The target is a single-stranded DNA-binding protein, the kind that coats and protects exposed DNA strands. Its binding site lies mostly on strands and their connecting loops, and the binder is a 75-residue minibinder. Every structure and outcome here is computed, and nothing has been measured.

Target sequence: MNKIAATGRVVADAELRFTAAGDPIASFRLASDVGFGDKKTTNWFACQIWGKRGEALAPHLTKGQQVTVFGQLTLREWTNKDGVKAISPDIRVDEIELQGGKQSTAPAKDGGSAPFHVTDEMIPF

Starting binder: SNAEEVRRVERALRRLAKTMSGMELIRWLQRRYPILIEPPPGLEEMSDEETIRILLREFRGWLVAYRRYKRRKAQ

Structure prediction before any mutation:
Amino acid sequence: MNKIAATGRVVADAELRFTAAGDPIASFRLASDVGFGDKKTTNWFACQIWGKRGEALAPHLTKGQQVTVFGQLTLREWTNKDGVKAISPDIRVDEIELQGGKQSTAPAKDGGSAPFHVTDEMIPF
Amino acid sequence: SNAEEVRRVERALRRLAKTMSGMELIRWLQRRYPILIEPPPGLEEMSDEETIRILLREFRGWLVAYRRYKRRKAQ
Repeated sequence: MNKIAATGRVVADAELRFTAAGDPIASFRLASDVGFGDKKTTNWFACQIWGKRGEALAPHLTKGQQVTVFGQLTLREWTNKDGVKAISPDIRVDEIELQGGKQSTAPAKDGGSAPFHVTDEMIPF
Repeated sequence: SNAEEVRRVERALRRLAKTMSGMELIRWLQRRYPILIEPPPGLEEMSDEETIRILLREFRGWLVAYRRYKRRKAQ
């Protein structure tokens, strides 16, 4: 048993997904910064909000939305066909708070990069 | 129809399993469909045939549920 609290930003618009049983899940990725200044690193969490609450929240979990999530962390291991192990840090969200507005995206004035950095290589899913 | 879509997915999974692990196959499905599949215990030890069977069972169930959801939303 664990409880993780993480604050960060939604990387791309949340998707509403369903299990074979028909249970709805809001699925999104959370970019959570750790550390200070030059030592800052970013952790990428795969977050899921199950049930009707997830279904209701998904339209509000858009790219850049700042959130705080509370939930249970699972480090899901898997192995590709080459035998290389990978780890996906998954959070099953128990509680979420949507904070403030989205981060400003003003790409013309800051050297062509968004305030936060997202690449396919930084997202384990 | 549901059966046609299941057949398309089955053919794709059989091709992809030659070069993809079970987790990669799950990710492939989840990129194409709004499905969530919990990886079964022991996925790494499963044969390609058993993996495909499990994923098709999940996909068939999901397809029925998702089409029911879409009908409800259209009302």

The site includes the target's L16 to G22, I25, Q48, W50, E55 and R76 to K81. Each design mutates the parent, meaning the best binder so far, which is initially the starting sequence.

## R27M

Is R27M predicted to bind better or worse than the parent? Far better. In the binder's second helix, R27 hydrogen-bonds to the backbone of target P124 and rests against F125. M27 packs on target W78 instead, and a flexible, nonpolar side chain plausibly suits that broad ring. This design becomes the parent.

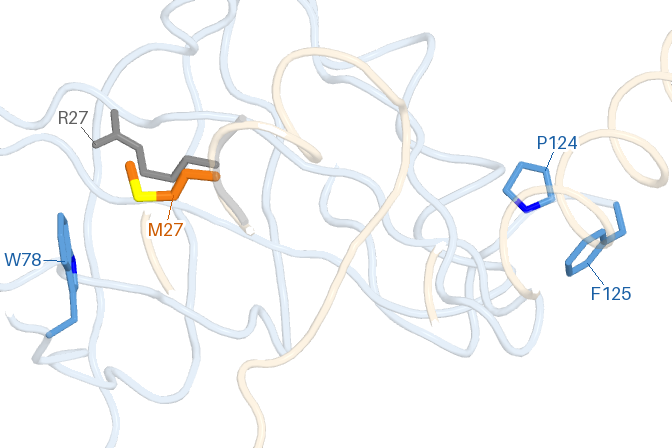
R27M with target W78, P124 and F125, showing the old side chain in gray, the new one in orange and the target in blue. These views use one predicted model apiece and draw its polar contacts as dashes; the text goes by what most predictions agree on, which may be fewer bonds.

## A17L

How does A17L affect the modelled bound state? Its stability barely changes. A17, in the binder's first helix, hydrogen-bonds to target K81 through its backbone. L17 makes no lasting contact, which suggests that this bond is dispensable. The parent stays.

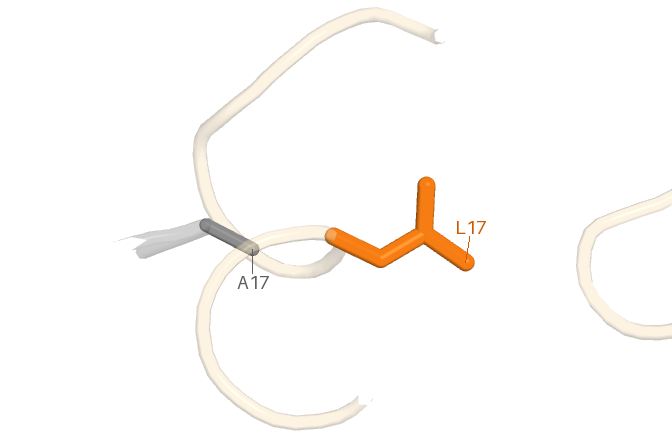
A17L, with no target residue near enough to draw.

## Y33W

Does predicted binding go down after Y33W? No, it stays about level. This loop residue bonds to target R17 through its backbone, which works with either ring. Binder Y69 loses touch with target L16 at no evident cost, and we keep the parent.

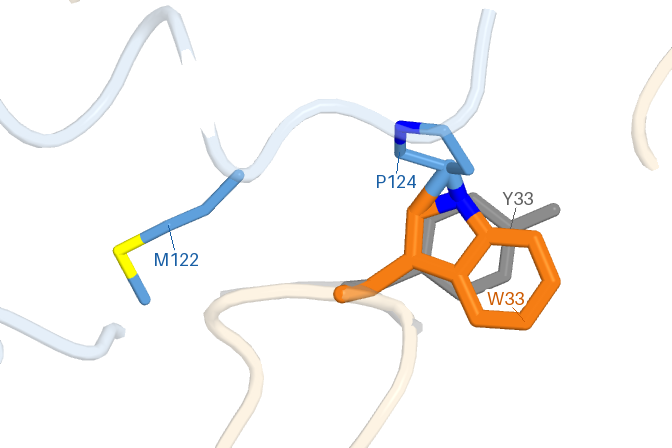
Y33W with target M122 and P124, the old binder laid onto the new pose.

## I35K

Is I35K a predicted improvement on the parent? No, it is a big step backward. The backbone of loop residue I35 bonds to target R17, and with lysine the binder has no reliable pose. A positive charge near arginine could be unwelcome, or the loop may need isoleucine's shape.

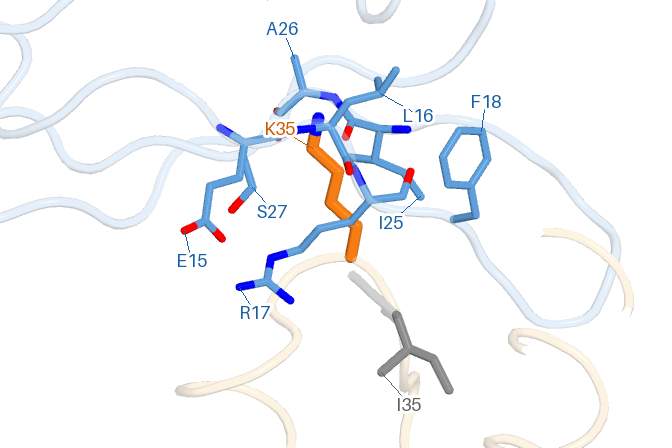
I35K laid onto the parent's pose, with nearby target residues including R17, F18 and I25.

## Q30L

Which way does Q30L shift predicted affinity? Sharply downward. This second-helix position keeps its backbone bond to target R17, but binder M27 loses its packing on target W78. New contacts from binder S21 and E44 to target K81 and T79 apparently cannot compensate. Glutamine may help seat the helix.

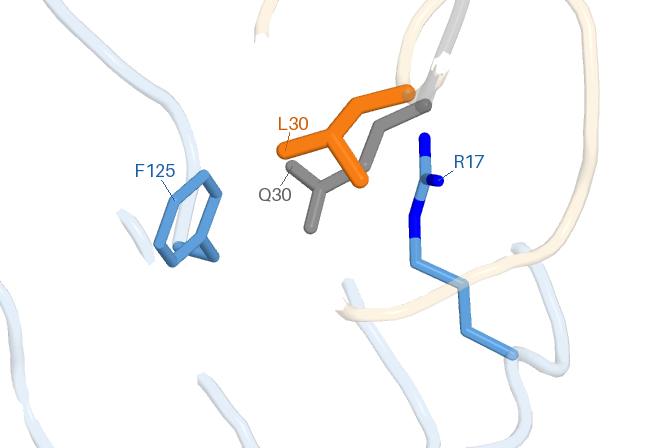
Q30L with target R17 and F125.

## R72K

Would we keep R72K or drop it? Either would do, since predicted binding hardly moves, so the parent stays. R72, in the binder's third helix, forms a salt bridge with target E55, while the shorter lysine finds no steady partner. The bridge seems to contribute little.

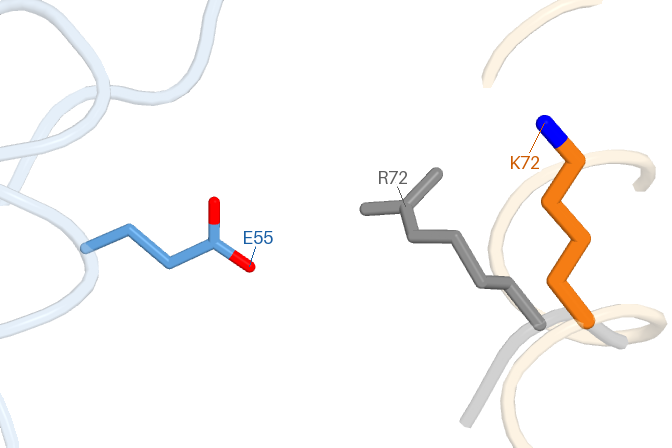
R72K with target E55.

## E24K+I35S

Does E24K+I35S leave predicted binding better or worse? Far worse. In the parent, E24 in the second helix packs on target N80 and the I35 backbone bonds to target R17. The variant has no trustworthy pose. Reversing a charge and shrinking a loop side chain could each hurt, and this design cannot separate them.

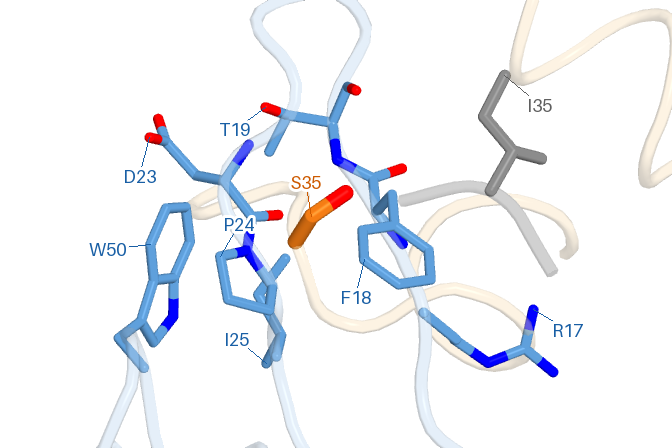
I35S laid onto the parent's pose, with nearby target residues including R17, F18 and W50.

## Y69N

What does Y69N do to the modelled bound state? It destabilises it. From the third helix, Y69 lies against target L16 and F18. Small, polar asparagine holds neither, and a new contact between binder W62 and target A20 does not appear to replace that packing.

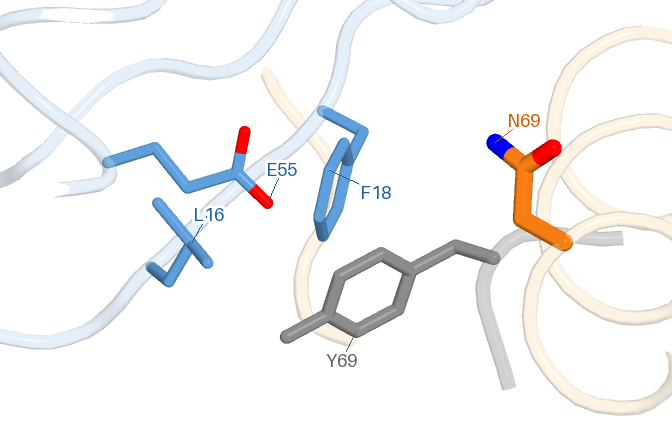
Y69N with target L16, F18 and E55.

## I35L

Does predicted binding fall with I35L? Yes, steeply. The parent's backbone bond to target R17 again gives way to an uncertain pose. Leucine is uncharged and the same size as isoleucine, so charge cannot be the common explanation. Isoleucine's branch next to the backbone may hold the loop in shape, though the contacts do not show this.

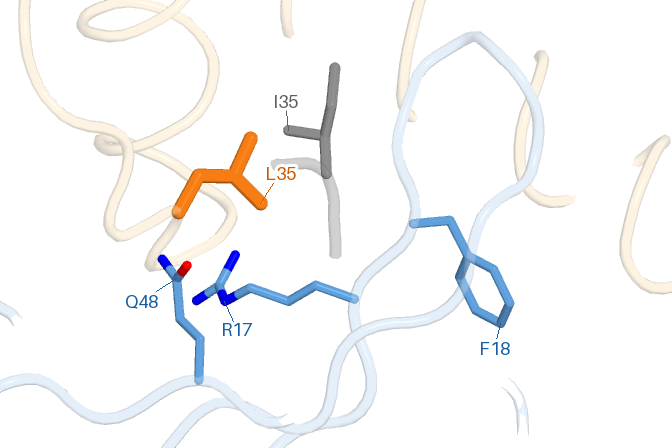
I35L laid onto the parent's pose, with target R17, F18 and Q48.

## M27E+Q30M

Is M27E+Q30M expected to improve on the parent? No, it falls far behind. E27 loses methionine's packing on target W78, while M30 retains the backbone bond to target R17. A carboxylate is probably a poor partner for the tryptophan's face, but either mutation could contribute.

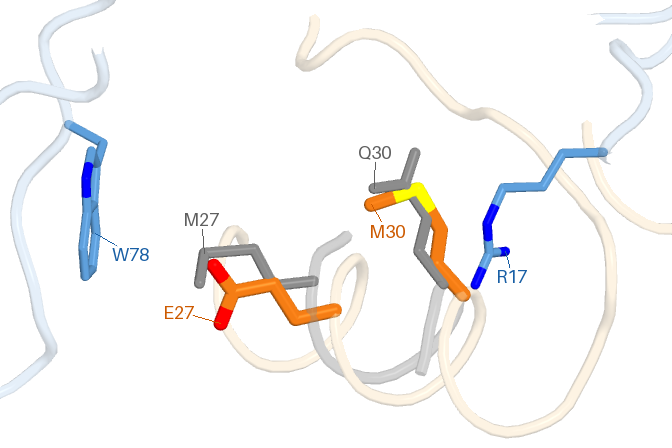
M27E+Q30M with target R17 and W78.

## E24R

Where does E24R send predicted affinity? A long way down. E24 packs on target N80, whereas R24 brings a positive charge close to target K81. Repulsion may outweigh two new salt bridges, from binder R24 to target E121 and binder R31 to target D120. That would also fit the earlier design containing E24K.

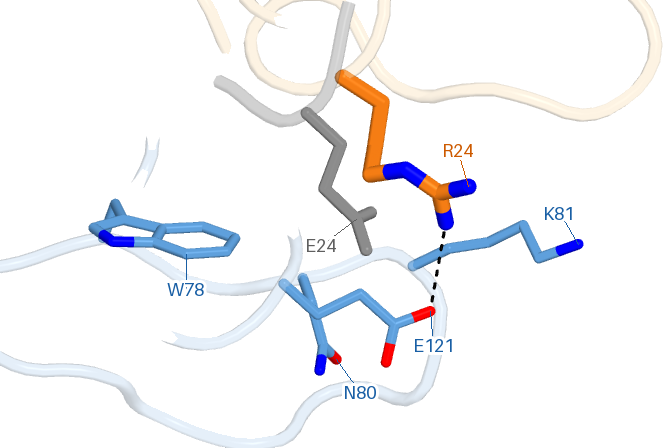
E24R with target W78, N80, K81 and E121.

## E44D+A65T

Should we keep E44D+A65T? Yes, predicted binding improves, making this the new parent. Loop residue E44 only grazes target W78 and T79, but the shorter D44 packs on W78 and bonds to the T79 backbone. In the third helix, A65 scarcely reaches the target, while T65 bonds to the backbone of target A20. Binder R31 also pairs with target D120, although binder E24 and Y69 let go of target N80 and L16. Both new side chains suit exposed backbone, and neither can take sole credit.

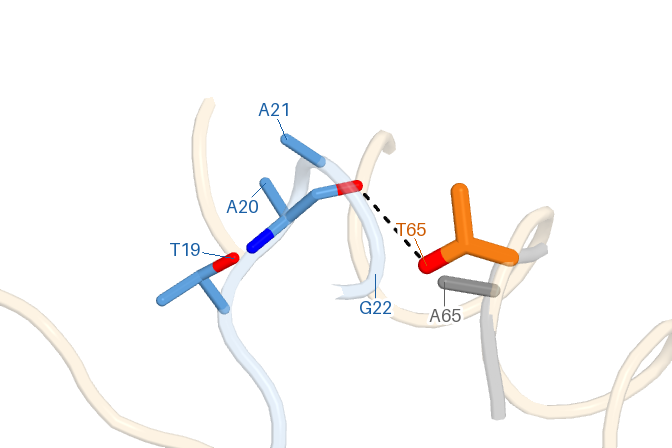
A65T with target T19, A20, A21 and G22.

## A17Y

Is predicted binding better or worse with A17Y? Worse. The backbone bond to target K81 survives, but contacts shift elsewhere: binder S21 and E24 gain some, while D44 leaves target W78 and R31 leaves target D120. Leucine was tolerated here in an earlier parent, so the larger ring may be nudging the binder out of position.

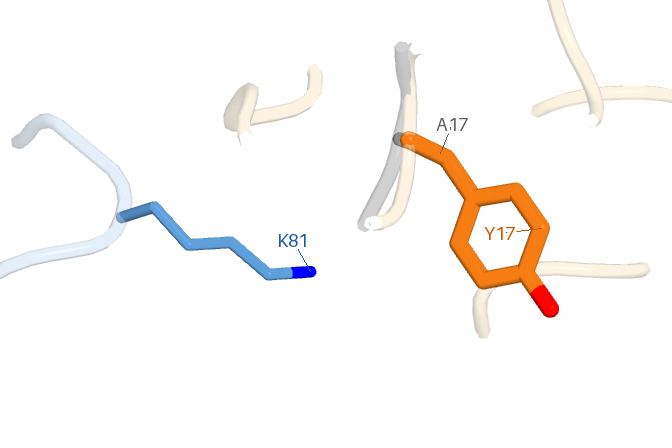
A17Y with target K81.

## Y69F

How does the modelled complex respond to Y69F? It becomes less stable. In this parent, Y69 packs on target F18 and hydrogen-bonds to target E55. Phenylalanine keeps the packing but lacks the hydroxyl for that bond, and binder R31 also loses target D120. Together with Y69N, this suggests that the ring and its polar tip both matter.

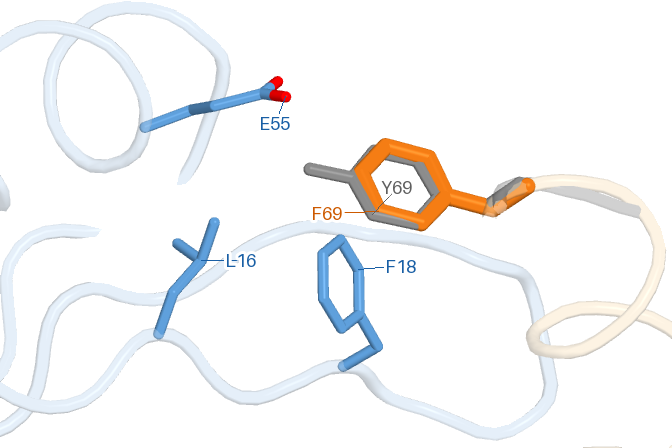
Y69F with target L16, F18 and E55.

## G61M

Does G61M lower predicted binding? No, it holds roughly steady. G61 in the third helix only brushes target A20, while methionine packs against it. Binder W62 gains a bond to the target's F18 backbone, and binder R31 loses target D120. The changes may cancel out, and the parent stays.

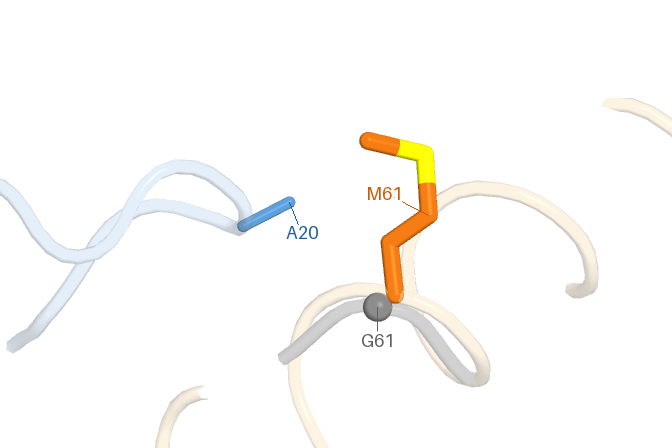
G61M with target A20.

## Q30M

Is Q30M alone a predicted improvement? No, it is a step back. M30 keeps the backbone bond to target R17 and adds packing on F125. However, binder M23 loses target R76, and binder D44 loses target W78 and T79. As with leucine, a nonpolar replacement seems to unsettle contacts around W78.

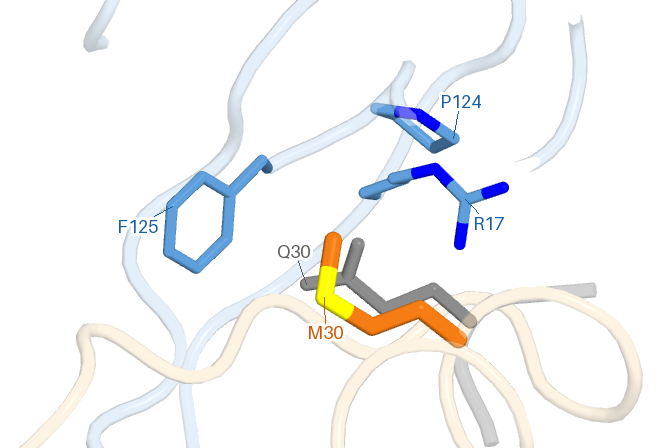
Q30M with target R17, P124 and F125.

## L36Y

In which direction does L36Y move predicted affinity? Upward, and it becomes the parent. Loop residue L36 pairs backbone to backbone with target F18 and packs on I25, Q48 and W50. Tyrosine keeps all of this and also reaches T19, probably filling the patch more fully. Binder E24 and D44 gain packing on target W78 and T79, while binder M23 and R31 lose target R76 and D120.

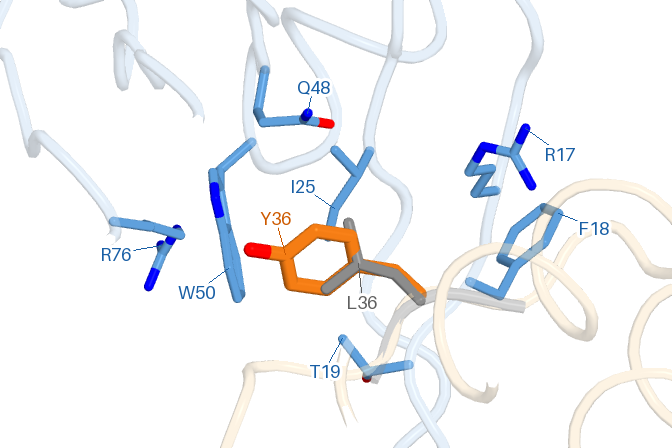
L36Y with target R17, F18, T19, I25, Q48, W50 and R76.

## What this target wants

The best design is R27M+L36Y+E44D+A65T. It has a confidently modelled interface and is predicted to bind far better than the starting binder.

Its sequence: SNAEEVRRVERALRRLAKTMSGMELIMWLQRRYPIYIEPPPGLDEMSDEETIRILLREFRGWLVTYRRYKRRKAQ

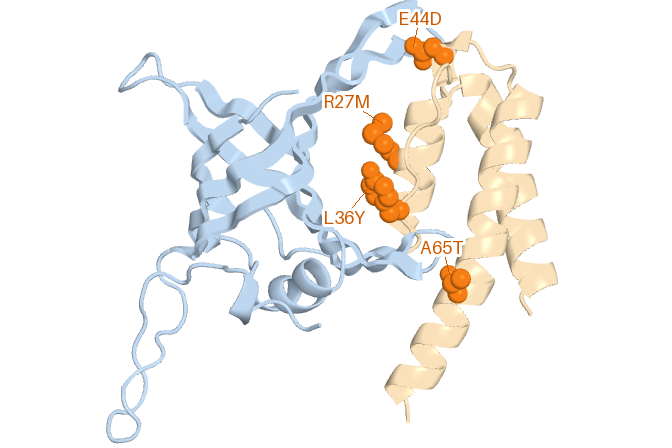
The final complex, with the target in pale blue, the binder in pale orange and the mutated side chains as orange spheres.

The predictions favor a binder that lays its backbone along target R17 and F18, using Q30 and loop residues 33 to 36. Side chains still matter here: isoleucine at 35 and glutamine at 30 beat every replacement tried, while 33 accepts tyrosine or tryptophan. At 36, tyrosine is preferred for the patch around target I25 and W50.

Target W78 is best served by nonpolar packing from M27, alongside binder M23 and E24. Target F18 is met by the binder's aromatic W62, Y66 and Y69, with the Y69 hydroxyl reaching target E55. The short polar side chains D44 and T65, tested only as a pair, bond to the target backbone at T79 and A20.

The predictions argue against positive charge at binder position 24, near target K81, against tyrosine at 17, and against removing either the ring or the hydroxyl of Y69. Extra bulk at 61 and the salt bridge from R72 make little computed difference, and the best design does without the bridge from binder R31 to target D120.